Interviewer: How does a nanobody grip a site built from loops, where aromatic and aliphatic side chains sit among polar groups and exposed backbone? That is the problem posed by this RidA family protein from Dyella.

The target sequence is: MDTIERIQPSSLFTIPGIKAAARVGNLLFVSGQVPLGPTGELVGIGDFRMQAEQVFSNLGAALKAGDSGFDRIIKLTSFFTDIGRDLPAFREVRDRHIASEHATASSAIQVAQLFHPAAWLEVEAVALCGN

The starting nanobody is: QVQLQESGGGLVQAGGSLRLSCAASGTDYIIIDMGWYRQAPGKERELVAGITFFGVAKYADSVKGRFTISRDNAKNTVYLQMNSLKPEDTAVYYCAVKAISRKDKRTVSTYWGQGTQVTVSS

Predicted complex (target, then binder):
């Protein structure tokens, strides 16, 4: 019988009602990361690259807390408010965190608005965890 | 433009309570952070309490345990419940909000209310 483990690293801002990740068996489901700093402030308003760096930093923290890493991501799902403007910069930031030999399954989608109204990017992941 | 309507100030005896409210209106902006500042005569304006978009509150040390900030996002309204008032709480209280433009989702502006007088008599 698989048990759901709920994971919240202390380095990430805690949003009421959700956890940074959940683990069942060898699968880790990472909540969509937005560019929030550790006190819940939005980092990089008006600056997509700064937002993306914060998002990937948050994603890395959640992966590490779940006994995983960027090299173990199965599927990456990325949400944008303006994908035409921001996809090139997103690719540059993503590629600094995920080496080409660890390329993931991927979706990139434009939406009208993200969880925080000043956020331009949100990224969620499914990853392998443990051995 | 965001327009702010403050209410709830007045004269109160020491130890009493007041509740301030501030309603923000405007269709081209989304309200992010909200807060209350105060300014006593001859002093600089100081933060009293702030509340983030997600409802995380912070307080000046001088008011912790006595004041409670809250917000109603459906009404774009921020409240300050002021209990156990002291004469040193006498000041003009200003509502402030940060708002982001709905059109470009990049431009953030701070808007200030006109202020409401709170006077605490001994």

Designer: It has to cover greasy surfaces without leaving buried polar groups unpaired. Every structure here, and every verdict on binding, comes from computation rather than measurement. Numbering runs sequentially along each chain, not by an antibody scheme.

At the start, the binder's CDR1 and CDR2 loops lie against the target's Phe13, Leu36, Phe115, His116 and Pro117, while CDR3 reaches its Ile45, Ala112, Ala118 and Trp120. Each design mutates the binder and is compared with the parent sequence, the best one so far.

Interviewer: What does Ile30Leu/Phe53Met do?

Designer: It is computed to be unfavorable. In the parent, Ile30 of CDR1 and Phe53 of CDR2 both rest on the target's Pro117, and Phe53 also meets His116. The mutant cannot be placed reliably. Both replacements are hydrophobic, so shape may matter, but neither mutation is isolated.

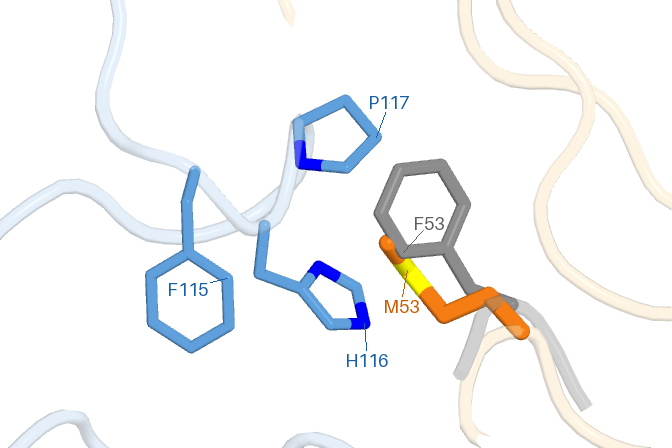
Phe53Met beside the target's Phe115, His116 and Pro117, with the old side chain gray, the new one orange and target residues blue. These views use one predicted model apiece and draw its polar contacts as dashes; the description keeps to bonds found in a majority of the models.

Interviewer: And Arg106Asn, in CDR3?

Designer: Predicted affinity is about the same. Arg106 lies against the target's Trp120, close to the like charge of its Arg85. Asn106 keeps the tryptophan contact and hydrogen-bonds to Arg85. That sounds helpful, yet brings no clear gain, so the parent stays.

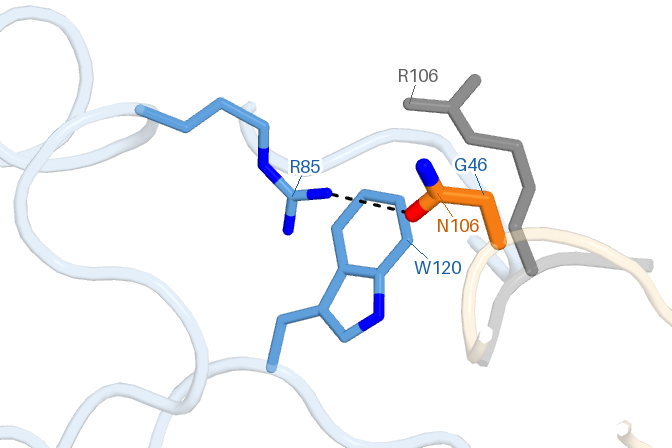
Arg106Asn with the target's Gly46, Arg85 and Trp120.

Interviewer: How does Phe54Val/Arg106Ala fare?

Designer: It is predicted to stabilize the complex and becomes the parent sequence. Phe54, in CDR2, contacts the target's Phe13, Leu36, Phe115 and His116. The smaller valine keeps both phenylalanines, gives up the other two and reaches Gly40. Ala106 still touches the target's Trp120, without placing a charge near Arg85. Since asparagine also removes that charge to little effect, I suspect a better fit at one or both positions.

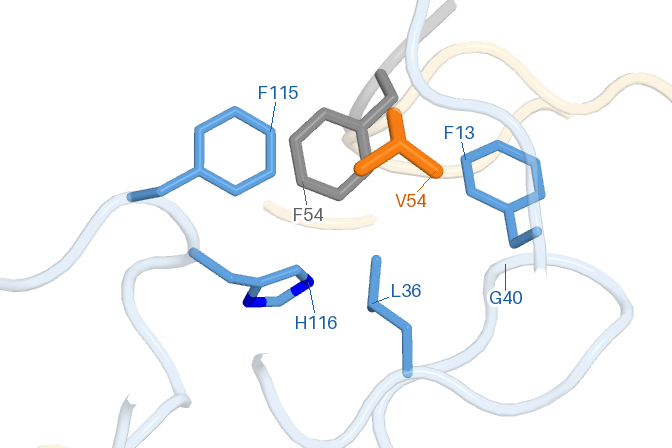
Phe54Val with the target's Phe13, Leu36, Gly40, Phe115 and His116.

Interviewer: What about Phe53Tyr?

Designer: It is computed to be roughly neutral and is not kept. Either ring sits against the target's His116 and Pro117, and the added hydroxyl finds no evident partner.

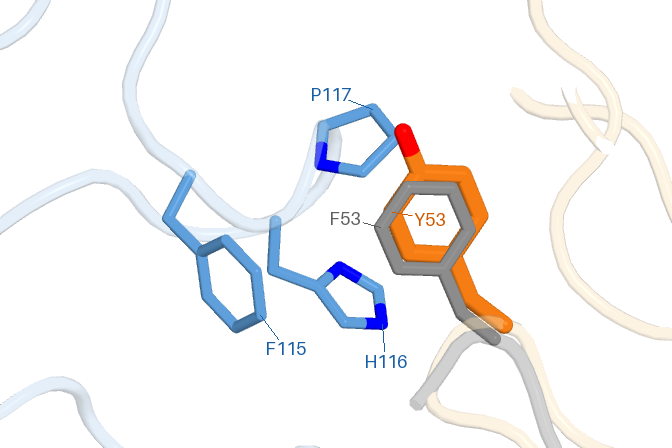
Phe53Tyr with the target's Phe115, His116 and Pro117.

Interviewer: What comes of Ile32Leu/Lys105Arg?

Designer: Predicted affinity is higher, and both mutations are carried forward. In CDR1, residue 32 shifts from the target's His116 to Pro117. In CDR3, Lys105 hydrogen-bonds to the backbone of the target's Ala112, whereas Arg105 lies along Gln113 and hydrogen-bonds to it and to the Pro117 backbone. A main-chain bond to the target's Trp120 persists. Arginine's broad guanidinium group can bridge several acceptors, a plausible benefit, though this design does not separate the mutations.

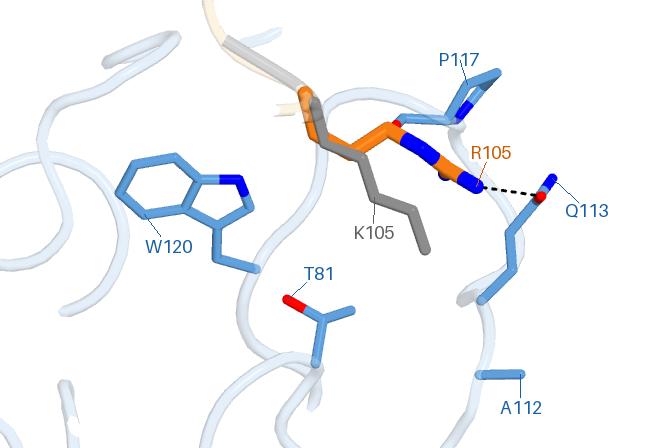
Lys105Arg with the target's Ala112, Gln113, Pro117 and Trp120.

Interviewer: What does the charge reversal Lys103Glu do?

Designer: Predicted affinity hardly moves, and the parent stays. Neither side chain makes a lasting contact with the target, which probably explains the indifference of this CDR3 position.

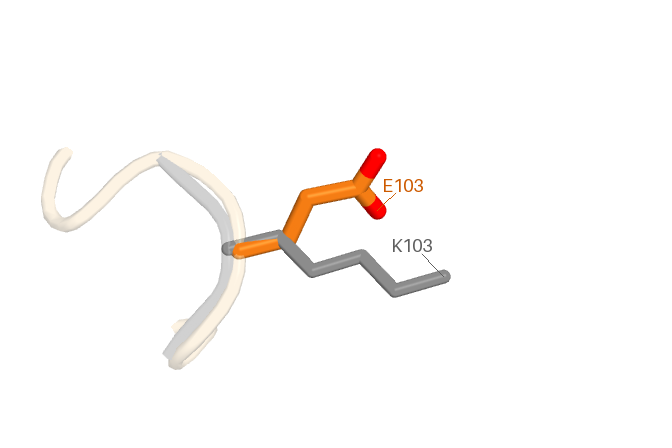
Lys103Glu, with no target residue near enough to be drawn.

Interviewer: And Phe53Gln/Asp104Val?

Designer: That pair is predicted to destabilize the complex severely. The parent's Phe53 covers the target's His116 and Pro117, while Asp104, in CDR3, only grazes Trp120. The mutant has no dependable binding orientation. Replacing a ring with a flexible amide could cost much of that packing, although Asp104 might also help shape its loop.

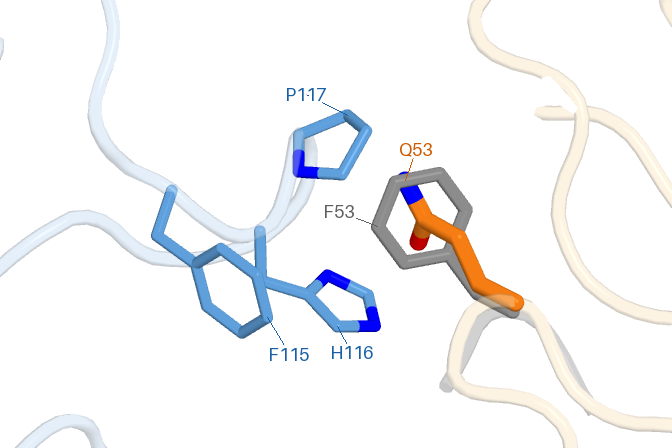
Phe53Gln near the target's Phe115, His116 and Pro117, with the variant laid onto the earlier design's pose.

Interviewer: How about Val54Phe/Ile100Pro?

Designer: It is computed to be strongly unfavorable. Val54 normally meets the target's Phe13 and Phe115, and Ile100, in CDR3, meets Ala118. With the mutations, no trustworthy arrangement emerges. The starting design accommodates Phe54, so I suspect the proline, which restricts the backbone and removes an amide hydrogen. It is not tested alone, however.

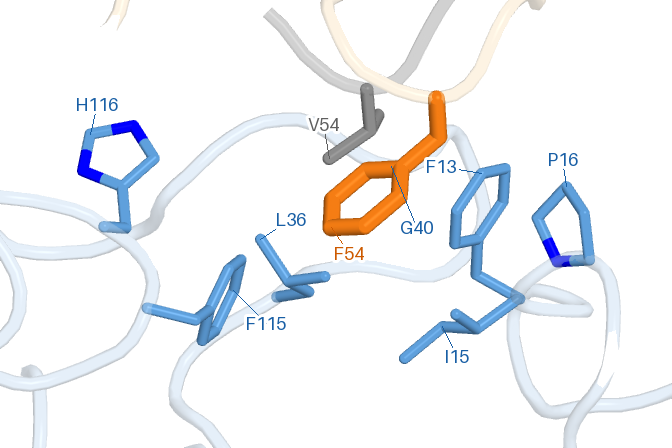
Val54Phe with the target's Phe13, Leu36, Gly40, Phe115 and His116.

Interviewer: What happens with Val56Gly, in CDR2?

Designer: The mutation is computed to be favorable and joins the parent sequence. Val56 leans on the target's Phe13, while glycine only brushes Phe13 and Thr39. The gains lie nearby: the binder's Thr52 now contacts the target's Gly40 and hydrogen-bonds to its backbone, and Val54 reaches the target's Leu36. Arg105 does lose its packing against the target's Gln113. I infer that removing the side chain lets CDR2 settle closer.

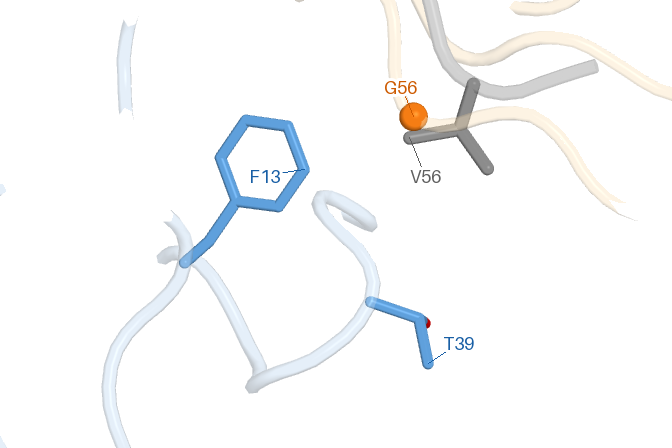
Val56Gly with the target's Phe13 and Thr39.

Interviewer: What is the effect of Phe53Val/Ala106Gln?

Designer: Predicted affinity is much lower. The parent has Phe53 against the target's His116 and Pro117, and Ala106 against Trp120, but the mutant's placement is too uncertain to describe. Position 106 accommodates both arginine and asparagine in earlier designs, which points tentatively to the lost ring. Valine may be too short to replace it.

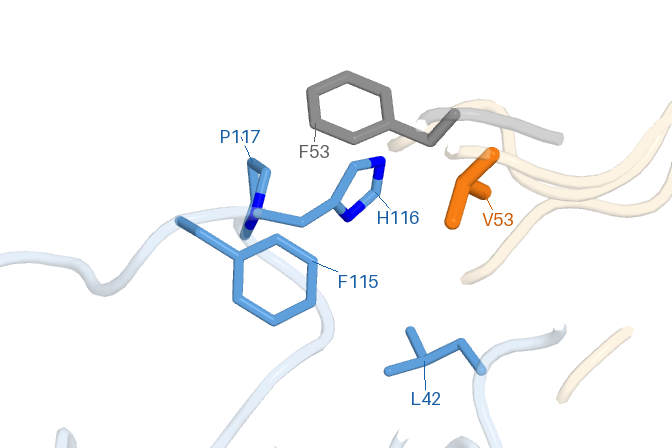
Phe53Val with the target's Leu42, Phe115, His116 and Pro117.

Interviewer: What does Phe53Tyr do now that the parent has Gly56?

Designer: It again leaves predicted affinity about level. Tyrosine preserves the contacts with the target's His116 and Pro117, so the two rings appear interchangeable here too. Phe53 stays.

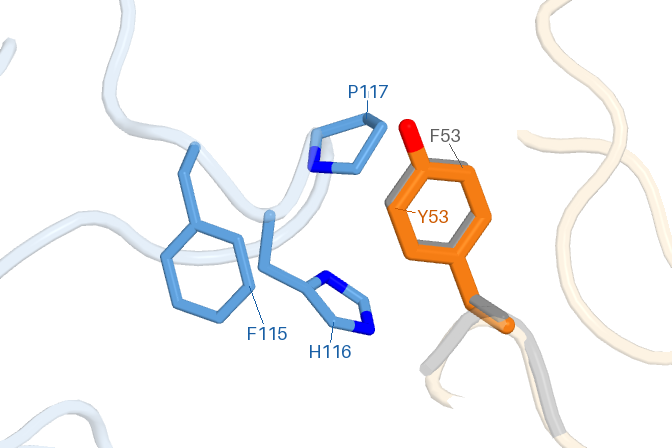
Phe53Tyr in the Gly56 background, with the target's Phe115, His116 and Pro117.

Interviewer: And the combination Phe53Tyr/Ser109Glu?

Designer: It is predicted neither to stabilize nor to destabilize the complex appreciably, so the parent stands. The ring still meets the target's His116 and Pro117. Residue 109, in CDR3, has no persistent target contact as serine or glutamate, leaving the new charge without an evident role.

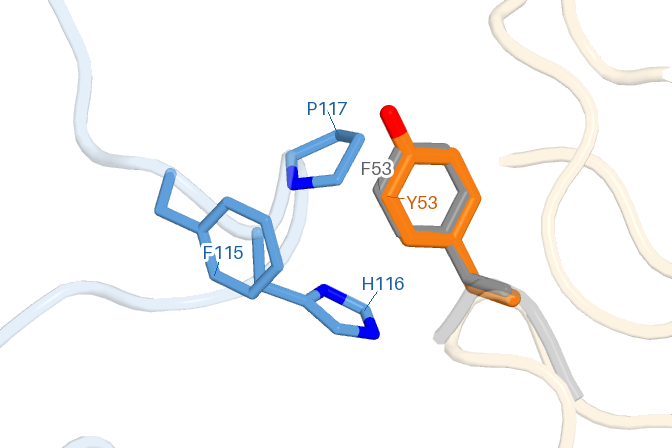
Phe53Tyr, from the design with Ser109Glu, beside the target's Phe115, His116 and Pro117.

Interviewer: What about the reversion Leu32Ile?

Designer: The computed effect is negligible, and leucine stays. Residue 32 moves from the target's Pro117 back to His116, and Arg105 regains its packing against the target's Gln113. Either isomer seems to serve, which suggests that Lys105Arg supplies the earlier gain, although the background has since changed.

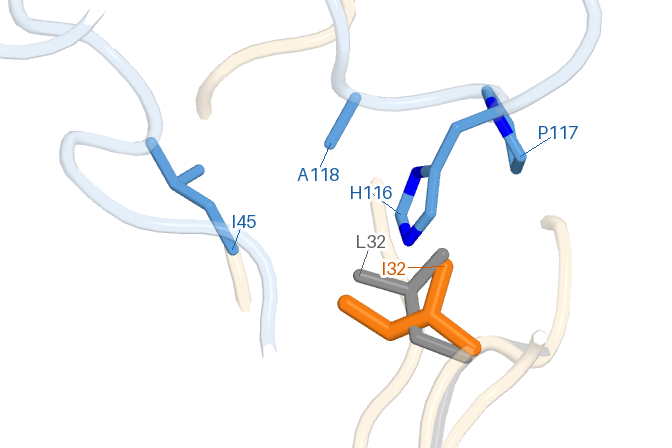
Leu32Ile with the target's Ile45, His116, Pro117 and Ala118.

Interviewer: How does Ile30Val/Gly56Glu turn out?

Designer: It is predicted to destabilize the complex substantially. Val30 keeps isoleucine's contact with the target's Pro117. Glu56 presses against the target's Phe13, which glycine only skims, and Arg105 again lies along its Gln113. But the binder's Thr52 loses both its packing and its hydrogen bond with the target's Gly40. As with valine, a side chain at 56 seems to hold CDR2 away, though Ile30Val may contribute.

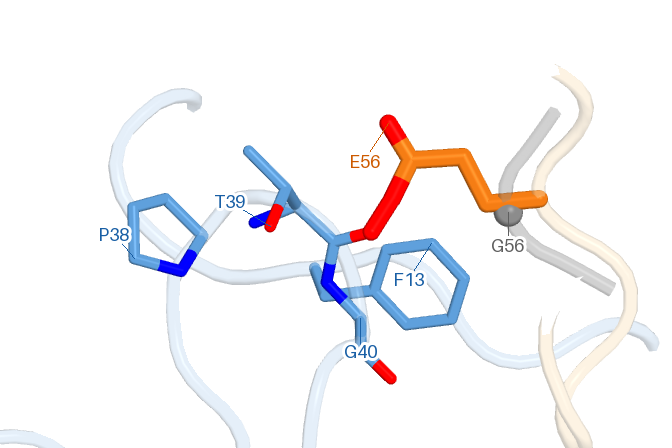
Gly56Glu with the target's Phe13, Pro38, Thr39 and Gly40.

Interviewer: What do you find for Ile100Glu/Asp104Trp?

Designer: Predicted affinity falls steeply. In the parent, Ile100 sits against the target's Ala118 and Asp104 is at the fringe of Trp120. The mutant yields no reliable model of the complex. A carboxylate would suit the nonpolar alanine poorly, and a bulky indole could crowd CDR3, so either or both may be responsible.

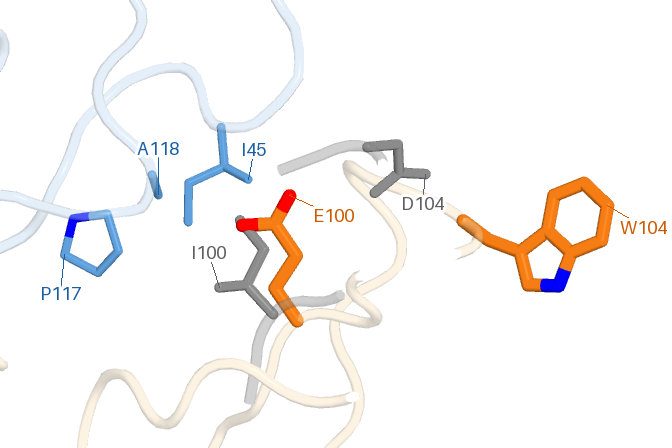
Ile100Glu/Asp104Trp with the target's Ile45, Pro117 and Ala118.

Interviewer: And Ile31Val, in CDR1?

Designer: There is little change in predicted affinity, and it is not adopted. Unlike its neighbors on either side, residue 31 makes no sustained target contact with either side chain, so trimming a carbon presumably matters little.

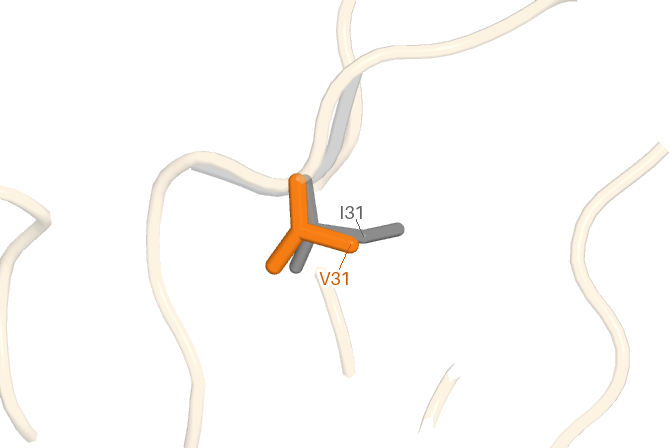
Ile31Val, with no target residue close enough to be shown.

Interviewer: What does Val54Thr/Ala106Thr do?

Designer: It is computed to be highly unfavorable. Thr54 keeps valine's contacts with the target's Phe13, Leu36 and Phe115, and trades packing against Gly40 for a hydrogen bond to its backbone. Thr106, like alanine, touches the target's Trp120, but the binder's Ile100 loses contact with the target's Ala118. Burying a hydroxyl among hydrophobic groups may cost more than the bond repays, or branching at 106 may shift CDR3. The contacts alone do not account for so large a drop.

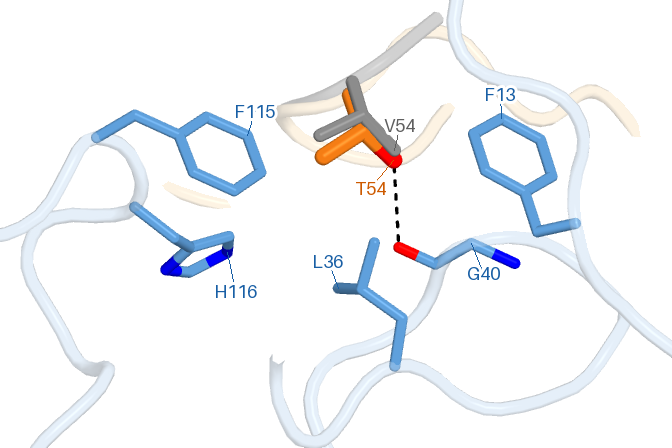
Val54Thr with the target's Phe13, Leu36, Gly40, Phe115 and His116.

Interviewer: Which design comes out best overall?

Designer: The one carrying Ile32Leu/Phe54Val/Val56Gly/Lys105Arg/Arg106Ala. Its predicted affinity is much higher than that of the starting nanobody, though the modelled interface is only moderately certain.

Its sequence is: QVQLQESGGGLVQAGGSLRLSCAASGTDYIILDMGWYRQAPGKERELVAGITFVGGAKYADSVKGRFTISRDNAKNTVYLQMNSLKPEDTAVYYCAVKAISRKDRATVSTYWGQGTQVTVSS

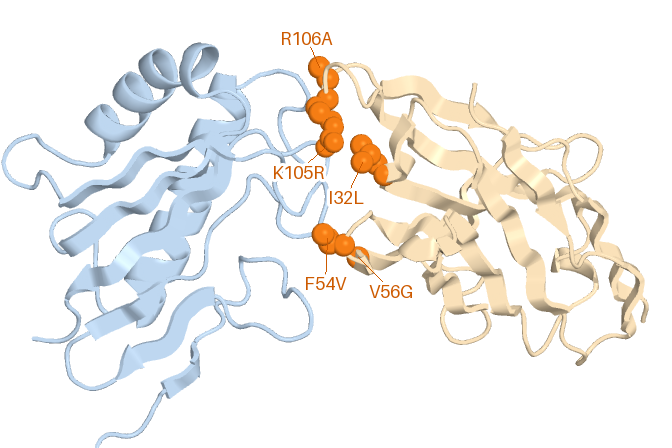
The whole final complex, with the target pale blue, the binder pale orange and side chains that differ from the start as orange spheres.

Interviewer: So what does this target want from a binder?

Designer: The predictions favor hydrophobic cover for its loops, with a few well-placed hydrogen bonds. Over the target's His116 and Pro117, that means phenylalanine or tyrosine at binder position 53, supported by Ile30 and by leucine or isoleucine at 32. A compact, nonpolar Val54 fits among the target's Phe13, Leu36 and Phe115, and glycine at 56 appears to let Thr52 reach the target's Gly40 backbone.

In CDR3, they favor Arg105 bonding to the target's Gln113, Pro117 and Trp120, with a small Ala106 against that tryptophan. The binder's Ile100 and Val108 cover the target's Ala118 and Ile45, respectively. Binder positions 31, 103 and 109 tolerate the substitutions tried.

The main thing to avoid is added bulk at 56. With less certainty, because they appear only in paired mutations, the predictions also argue against losing the ring at 53, putting proline or a charge at 100, and introducing threonine at 54 and 106 together.